Interviewer: Our starting design is a nanobody against a DUF2200 domain-containing protein from Agarivorans.

Target: MKSTQEQDDQIANMVFSKIYPLYLTKVEKKARTSNELNQVISWLTGYSEAVLQKHINGSATFEAFFADATINPNAKLITGKICGYKVEEIDNPITQQVRYLDKLVDELAKGHELKKILRSA

Starting nanobody: QVQLVETGGGLVQPGGSLKLSCAASGSLADFFSVGWYRQAPGKQRELVATMDINGKIKSEDSVKGRFTISRDNAKNTVYLQMNSLKPEDTAVYYCNAQDYFKNFRNYWGQGTQVTVSS

Here is the predicted structure of the unmutated complex.
Amino acid sequence: MKSTQEQDDQIANMVFSKIYPLYLTKVEKKARTSNELNQVISWLTGYSEAVLQKHINGSATFEAFFADATINPNAKLITGKICGYKVEEIDNPITQQVRYLDKLVDELAKGHELKKILRSA
Amino acid sequence: QVQLVETGGGLVQPGGSLKLSCAASGSLADFFSVGWYRQAPGKQRELVATMDINGKIKSEDSVKGRFTISRDNAKNTVYLQMNSLKPEDTAVYYCNAQDYFKNFRNYWGQGTQVTVSS
């Protein structure tokens, strides 16, 4: 399933710090913690906690947020549906990276073990 | 399914005030954006004011200083205080909420008529 150009543009222009509270609310409603959420984000992006905190309080779009990231090489092991799309089949790189994060957050909210969420080869 | 219901519209003289309310069936704290749009006869629906989960407000220039958006998460209600109303504010006002986790799906209310006429 391919996303539209309009959807890709909307996602790329979303500000990470506006979405992070939504992620946090979603996982905390399921008794997960901000520490676990931040570990997931750091695993995916390669960001230290300090850099992640700057983004949480900053104004970077998802495009800028992921452009500076070092995407975990095991991110390609993230598969399955989120928002009606299989993440492994998404063509647009920024959209795929955002949907990777969305998928991992969804797994946290569903009670999956952190060790399984953070893919290993 | 999220339902949004607007109240508070009506007929008002120029210079007058109205306060619109939007009651949500779900938790407003879970939405990326909540707010108000309006549509005048023969025109496209346009943004009036929105507020994100962090409380950041975006508003249309012609209403800045006159309209104030606020929210009460305990009541799951969004408000639009409209002051110094002008005939060009005449429109149907729609409550909107945008759900990030549903691929930015927009939820709309049925609208409430605001008429500014002498």

Numbering runs sequentially along each chain, without an antibody scheme. How does the nanobody sit?

Designer: All structures and outcomes here come from computation, not experiment. The nanobody lies against a mostly helical surface. In CDR3, Tyr100 nestles among the target's Ile19, Leu22, Tyr23 and Asp102, hydrogen-bonding to the last two. The binder's Phe101 rests against target Leu22, Tyr23 and Lys26, its Asn103 hydrogen-bonds to target Arg99, and its Phe104 covers target Gln10, Ile11 and Met14.

In CDR1 and CDR2, Phe32 and Ile53 add hydrophobic contact around the target's Leu22, while Asp30 and Asp52 form salt bridges with target Lys29 and Lys18, respectively. The binder's Lys56 also lies near that Lys18, a like charge.

Interviewer: With that as our reference, what does Tyr100→Val do?

Designer: The modelled interaction gets much weaker, and the mutant has no reliable placement. Valine lacks both the ring that lies against the target's Ile19, Leu22 and Tyr23 and the hydroxyl for bonding to its Asp102. Either loss could matter.

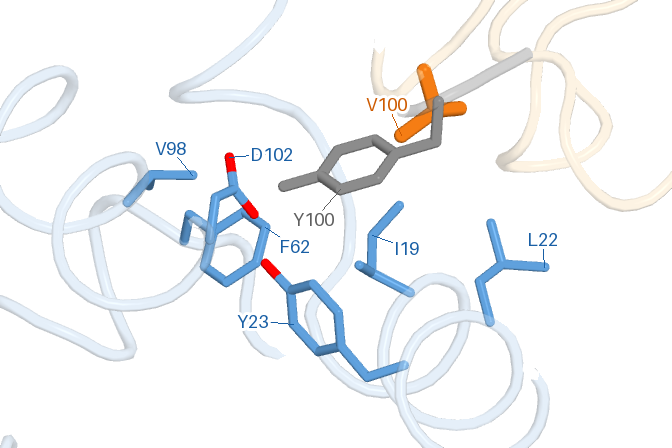
Tyr100→Val near target Ile19, Leu22, Tyr23 and Asp102, with the old side chain gray, the new one orange and target residues blue. Dashes in these pictures mark polar contacts in a single prediction; a bond that most other predictions lack is treated as absent in the text.

Interviewer: What about Gln98→Leu with Phe104→His?

Designer: Predicted binding is sharply reduced, with no trustworthy pose. The binder's Gln98 only grazes target Gln10, whereas its Phe104 covers Gln10, Ile11 and Met14. A smaller, more polar histidine may suit that greasy patch poorly, though the mutations aren't tested separately.

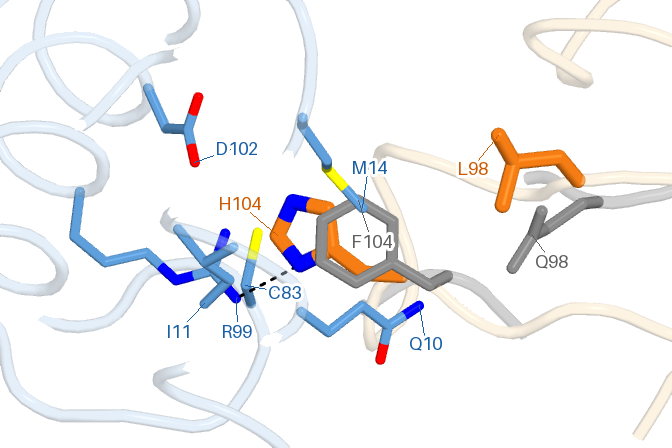
Phe104→His and Gln98→Leu with target Gln10, Ile11 and Met14.

Interviewer: And Asn103→Trp?

Designer: The modelled interface deteriorates, and the binder's position becomes uncertain. Asparagine hydrogen-bonds to the target's Arg99. Tryptophan has no side-chain oxygen to accept that bond, and its bulk may be hard to accommodate.

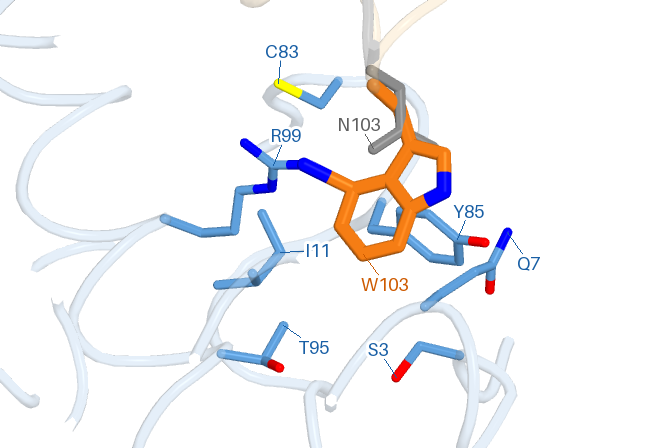
Asn103→Trp with target Gln7, Cys83, Tyr85 and Arg99.

Interviewer: How does a mutant combining Ala29→Gln, Phe31→Tyr, Phe32→Tyr and Asn106→His fare?

Designer: The modelled interface improves, so this becomes the reference. Binder positions 29 and 31 still only brush target Leu22, and 106 makes no lasting contact. Tyr32 keeps the target's Ile19 and Leu22 but leaves Met14. Elsewhere, the binder's Asn103 gains a hydrogen bond to target Gln7, while its Phe104 loses target Ile11. The new bond may help, but no single mutation can take the credit.

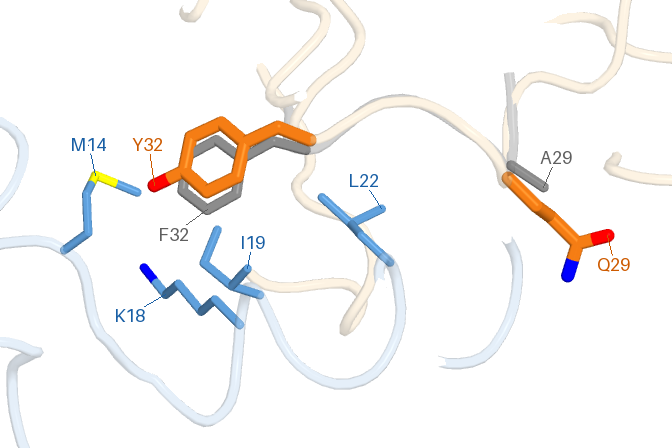
Phe32→Tyr and Ala29→Gln with target Met14, Ile19 and Leu22.

Interviewer: What happens with Asn103→Tyr?

Designer: It is predicted to diminish binding. The ring reaches the target's Ile82 and Cys83 but gives up the hydrogen bonds to its Gln7 and Arg99. The binder's Ile53 gains target Lys18, and its Tyr32 loses target Leu22. As with tryptophan, a large ring seems a poor substitute for the small amide.

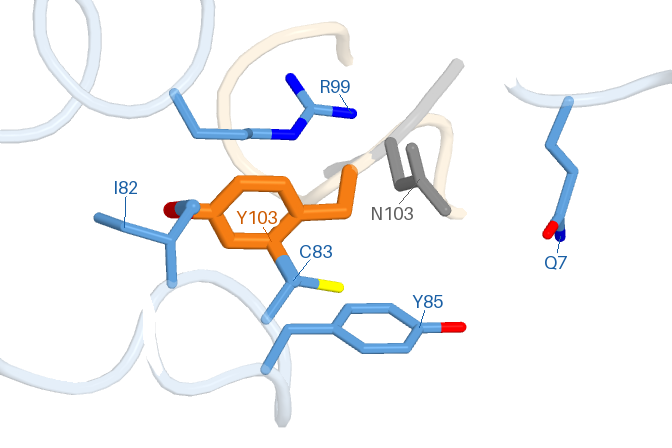
Asn103→Tyr with target Gln7, Ile82, Cys83 and Arg99.

Interviewer: Take Asp30→Glu, Tyr32→Arg, Phe101→Trp and Phe104→Tyr together.

Designer: The modelled interaction gets weaker. Glu30 preserves the salt bridge to target Lys29, but Arg32 trades the target's Ile19 and Leu22 for Met14. Trp101 also leaves target Leu22, reaching its Asp102 and Val105. Tyr104 swaps target Gln10 for Ile11 and hydrogen-bonds to Arg99, while the binder's Asn103 loses its bond to target Gln7. Uncovering the hydrophobic patch around Leu22 may outweigh the gains.

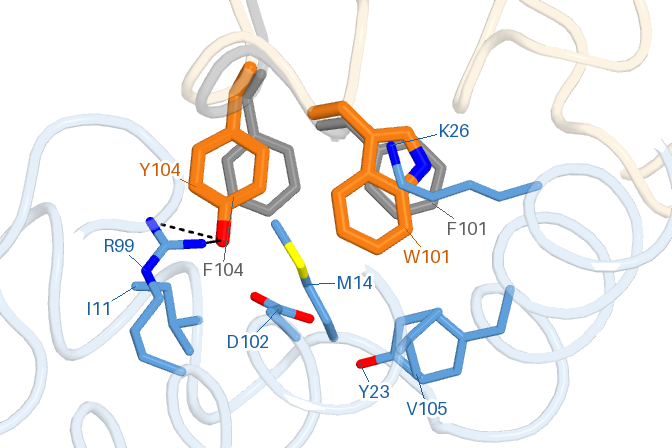
Phe101→Trp and Phe104→Tyr with target Ile11, Met14, Tyr23, Lys26, Arg99 and Val105.

Interviewer: What does Phe101→Met do alone?

Designer: It is predicted to boost binding, and Met101 joins the reference. It meets the same target residues as the ring: Leu22, Tyr23 and Lys26. The differences lie elsewhere. The binder's Asn54 gains a hydrogen bond to the backbone of target Asn13, its Ile53 gains target Lys18, and its Tyr32 moves from target Ile19 and Leu22 to Gln10. Asp30 loses its salt bridge with target Lys29. Perhaps the flexible methionine lets the binder settle differently.

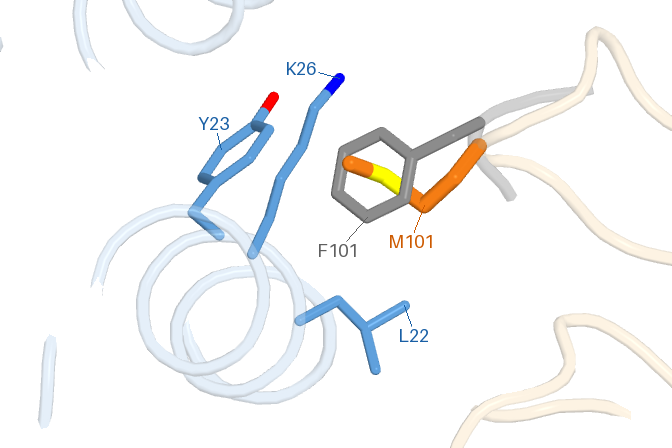
Phe101→Met with target Leu22, Tyr23 and Lys26.

Interviewer: And Asn54→Met, in CDR2?

Designer: Predicted binding is reduced. Asparagine hydrogen-bonds to the backbone of target Asn13 and Val15, whereas methionine merely rests against the target's Met14, Val15 and Lys18. The binder's Asp30 salt bridge returns, but its Tyr100, while gaining target Ile19 and Tyr23, loses a bond it now makes to target Arg99. Exposed backbone probably favors a polar partner here.

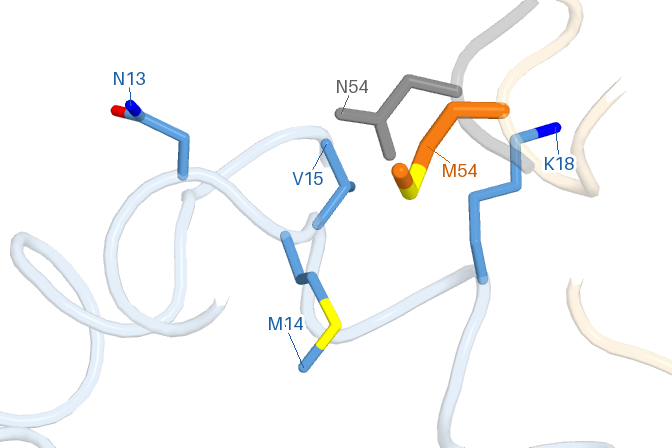
Asn54→Met with target Asn13, Met14, Val15 and Lys18.

Interviewer: How about Phe104→Arg?

Designer: The modelled interface deteriorates badly, leaving no dependable pose. In the reference, the ring lies against the target's Gln7, Gln10 and Ile11. Arginine replaces that flat hydrophobic face with a positive charge, plausibly unwelcome near the target's Arg99.

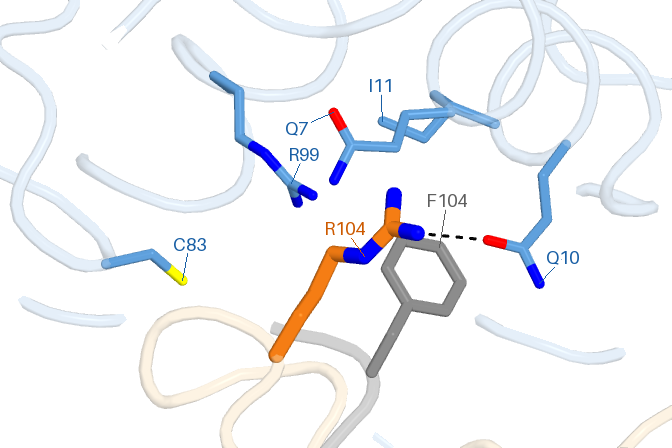
Phe104→Arg with target Gln7, Gln10, Ile11 and Arg99.

Interviewer: Consider Tyr32→Pro, Tyr100→Phe, Asn103→Tyr and Phe104→Trp.

Designer: Together they are predicted to diminish binding greatly, and no convincing complex emerges. Phe100 lacks the hydroxyl for bonding to target Arg99 and Asp102, and Tyr103 repeats a mutation that is unfavorable alone. Proline removes the ring touching target Gln10 and Met14, while tryptophan may crowd the patch at target Ile11. Their shares can't be separated.

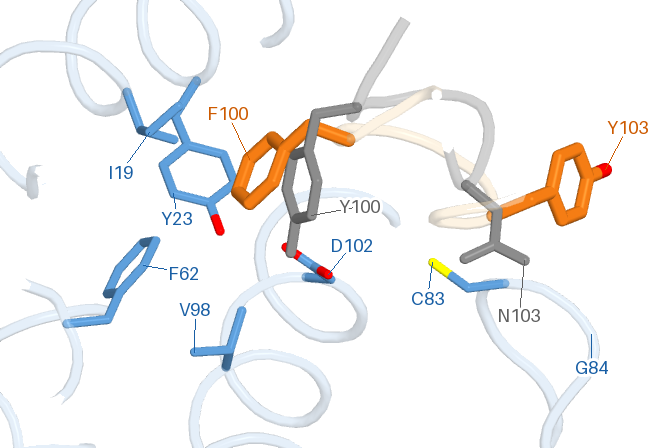
Tyr100→Phe and Asn103→Tyr with target Ile19, Tyr23, Cys83 and Asp102.

Interviewer: What about Gln29→Ser, Asn54→Phe, Met101→Phe and Arg105→Ala?

Designer: The modelled interaction gets weaker. Binder positions 29 and 105 have little or no contact either way, and Phe101 keeps methionine's partners. Phe54 abandons the backbone bonds to target Asn13 and Val15 for contact with Ser17, Lys18 and Pro21. The Asp30 salt bridge is regained, but the binder's Lys56 approaches the like-charged target Lys18, and its Tyr100 loses the bond to target Arg99. Position 54 is a suspect, given the methionine result there.

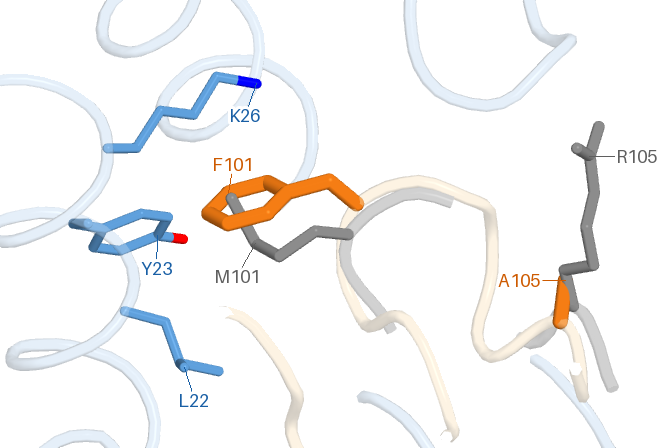
Met101→Phe and Arg105→Ala with target Leu22, Tyr23 and Lys26.

Interviewer: And Asn54→Asp, Tyr100→Phe, Asn103→Tyr and Phe104→Ser?

Designer: Predicted binding is greatly reduced, with the placement unresolved. Aspartate can't donate a hydrogen bond to the target's backbone as asparagine can, and serine leaves little to cover target Ile11. The other mutations again remove groups that bond to target Arg99 and Asp102. Any of these could contribute.

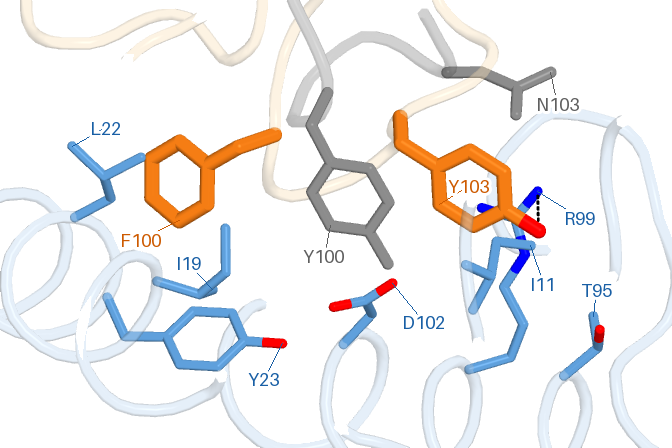
Tyr100→Phe and Asn103→Tyr with target Ile19, Tyr23, Arg99 and Asp102.

Interviewer: What does Ile53→Leu do?

Designer: The modelled interaction gets far weaker. Leucine keeps target Leu22 but loses Lys18. The binder's neighboring Asn54 loses its backbone bonds to target Asn13 and Val15, and its Tyr100 gains target Ile19 but stops bonding to Arg99. The side chains are isomers, so isoleucine's branching close to the backbone may be what positions this loop.

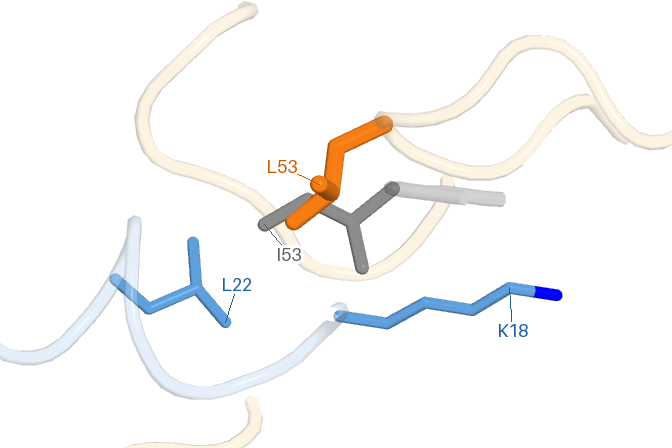
Ile53→Leu with target Lys18 and Leu22, the old binder laid onto the new pose.

Interviewer: How does Tyr32→Val fare?

Designer: The modelled interface deteriorates. Tyrosine rests against the target's Gln10 and Met14, while valine only skims them and Ile19, apparently too short to fill the space. The binder's Gln98 gains a hydrogen bond to target Gln10, but its Asn54 and Tyr100 lose theirs to target Val15 and Arg99, respectively.

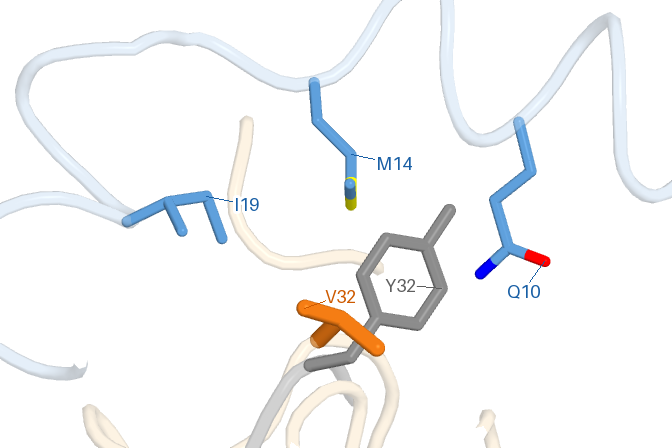
Tyr32→Val with target Gln10, Met14 and Ile19.

Interviewer: What of Gln29→His with Asn103→Glu?

Designer: The pair is predicted to diminish binding severely, and the pose is unreliable. The binder's Gln29 hardly meets the target, while its Asn103 touches target Cys83 and bonds to Arg99. Glutamate might seem a natural partner for arginine, but its length or charge may not fit. The histidine's part remains unknown.

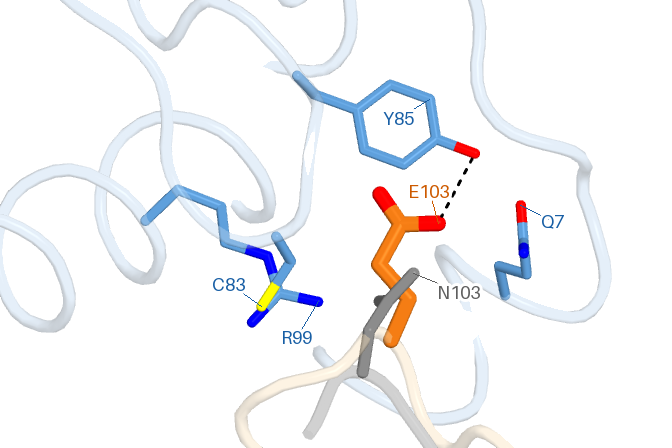
Asn103→Glu with target Gln7, Cys83, Tyr85 and Arg99.

Interviewer: And Asp52→Asn with Met101→Phe?

Designer: Predicted binding is improved, making this mutant the reference. Binder position 52 has no persistent contact before or after, its starting salt bridge having already gone. Phe101 meets target Leu22, Tyr23 and Lys26 just as methionine does, and the binder's Tyr100 gains target Ile19. These contacts don't really explain the result. Since methionine beats phenylalanine in an earlier mutant, the preference at 101 may depend on its surroundings.

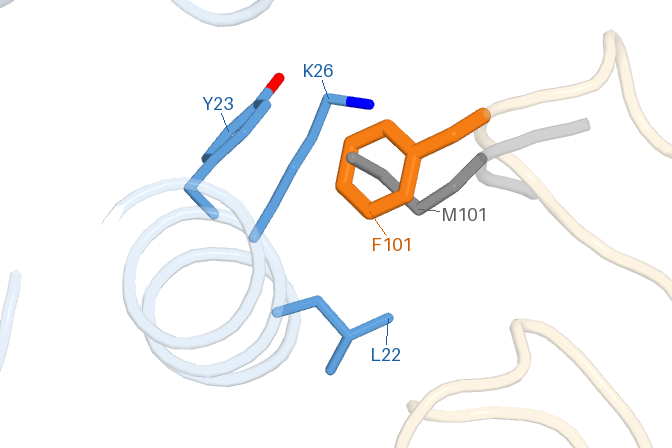
Met101→Phe with target Leu22, Tyr23 and Lys26.

Interviewer: What happens with Asp30→Asn, Tyr31→Ile, Gln98→Ile and Asn103→Gly?

Designer: The modelled interface deteriorates markedly, with no credible pose. Asn30 lacks the charge for a salt bridge with target Lys29, and Gly103 has no side chain to meet target Cys83, Tyr85 and Arg99. Binder positions 31 and 98 make only glancing contact in the reference, though they could affect loop shape. No one mutation can be blamed.

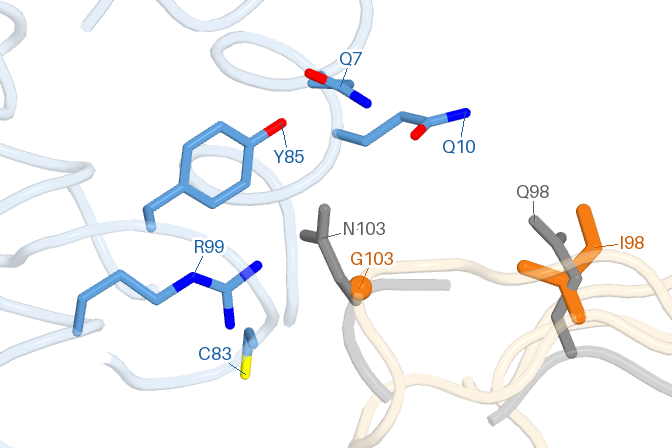
Asn103→Gly and Gln98→Ile with target Gln7, Gln10, Cys83, Tyr85 and Arg99.

Interviewer: Which design comes out best overall?

Designer: The one carrying Ala29→Gln, Phe31→Tyr, Phe32→Tyr, Asp52→Asn and Asn106→His, with position 101 back at phenylalanine. Its predicted binding is greatly improved over the start, and its interface is modelled with confidence.

Final nanobody: QVQLVETGGGLVQPGGSLKLSCAASGSLQDYYSVGWYRQAPGKQRELVATMNINGKIKSEDSVKGRFTISRDNAKNTVYLQMNSLKPEDTAVYYCNAQDYFKNFRHYWGQGTQVTVSS

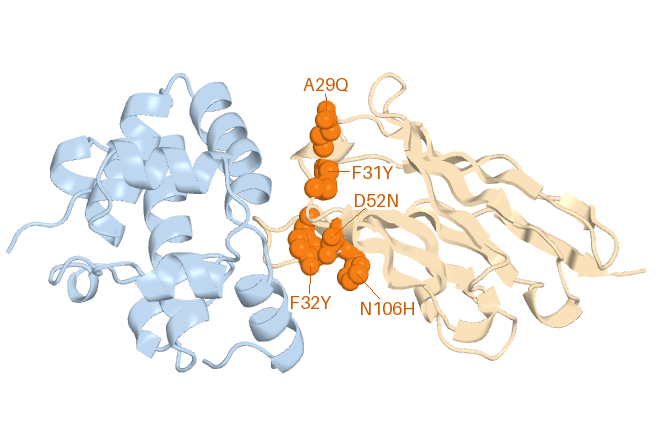
The whole final complex, with the target pale blue, the binder pale orange and side chains that differ from the start as orange spheres.

Interviewer: So what does this target want from a binder?

Designer: The predictions favor hydrophobic cover with precisely placed polar groups. In CDR3, that means tyrosine at 100, lying against target Met14 and Ile19 and bonding to Arg99 and Asp102. They favor phenylalanine or methionine at 101 over target Leu22, Tyr23 and Lys26, asparagine at 103 for target Arg99, and phenylalanine at 104 over target Gln7, Gln10 and Ile11.

In the other loops, they favor an aromatic ring at 32 against target Gln10 and Met14, isoleucine at 53 against target Met14, Lys18 and Ile19, and asparagine at 54 for the backbone of target Asn13 and Val15. The binder's Asp30 pairs with target Lys29, although one improvement comes without that bridge.

The changes to avoid, by these predictions, are shrinking 32 or 100 to valine, large rings at 103, a positive charge at 104, a hydrophobic replacement at 54, and even the seemingly mild leucine at 53.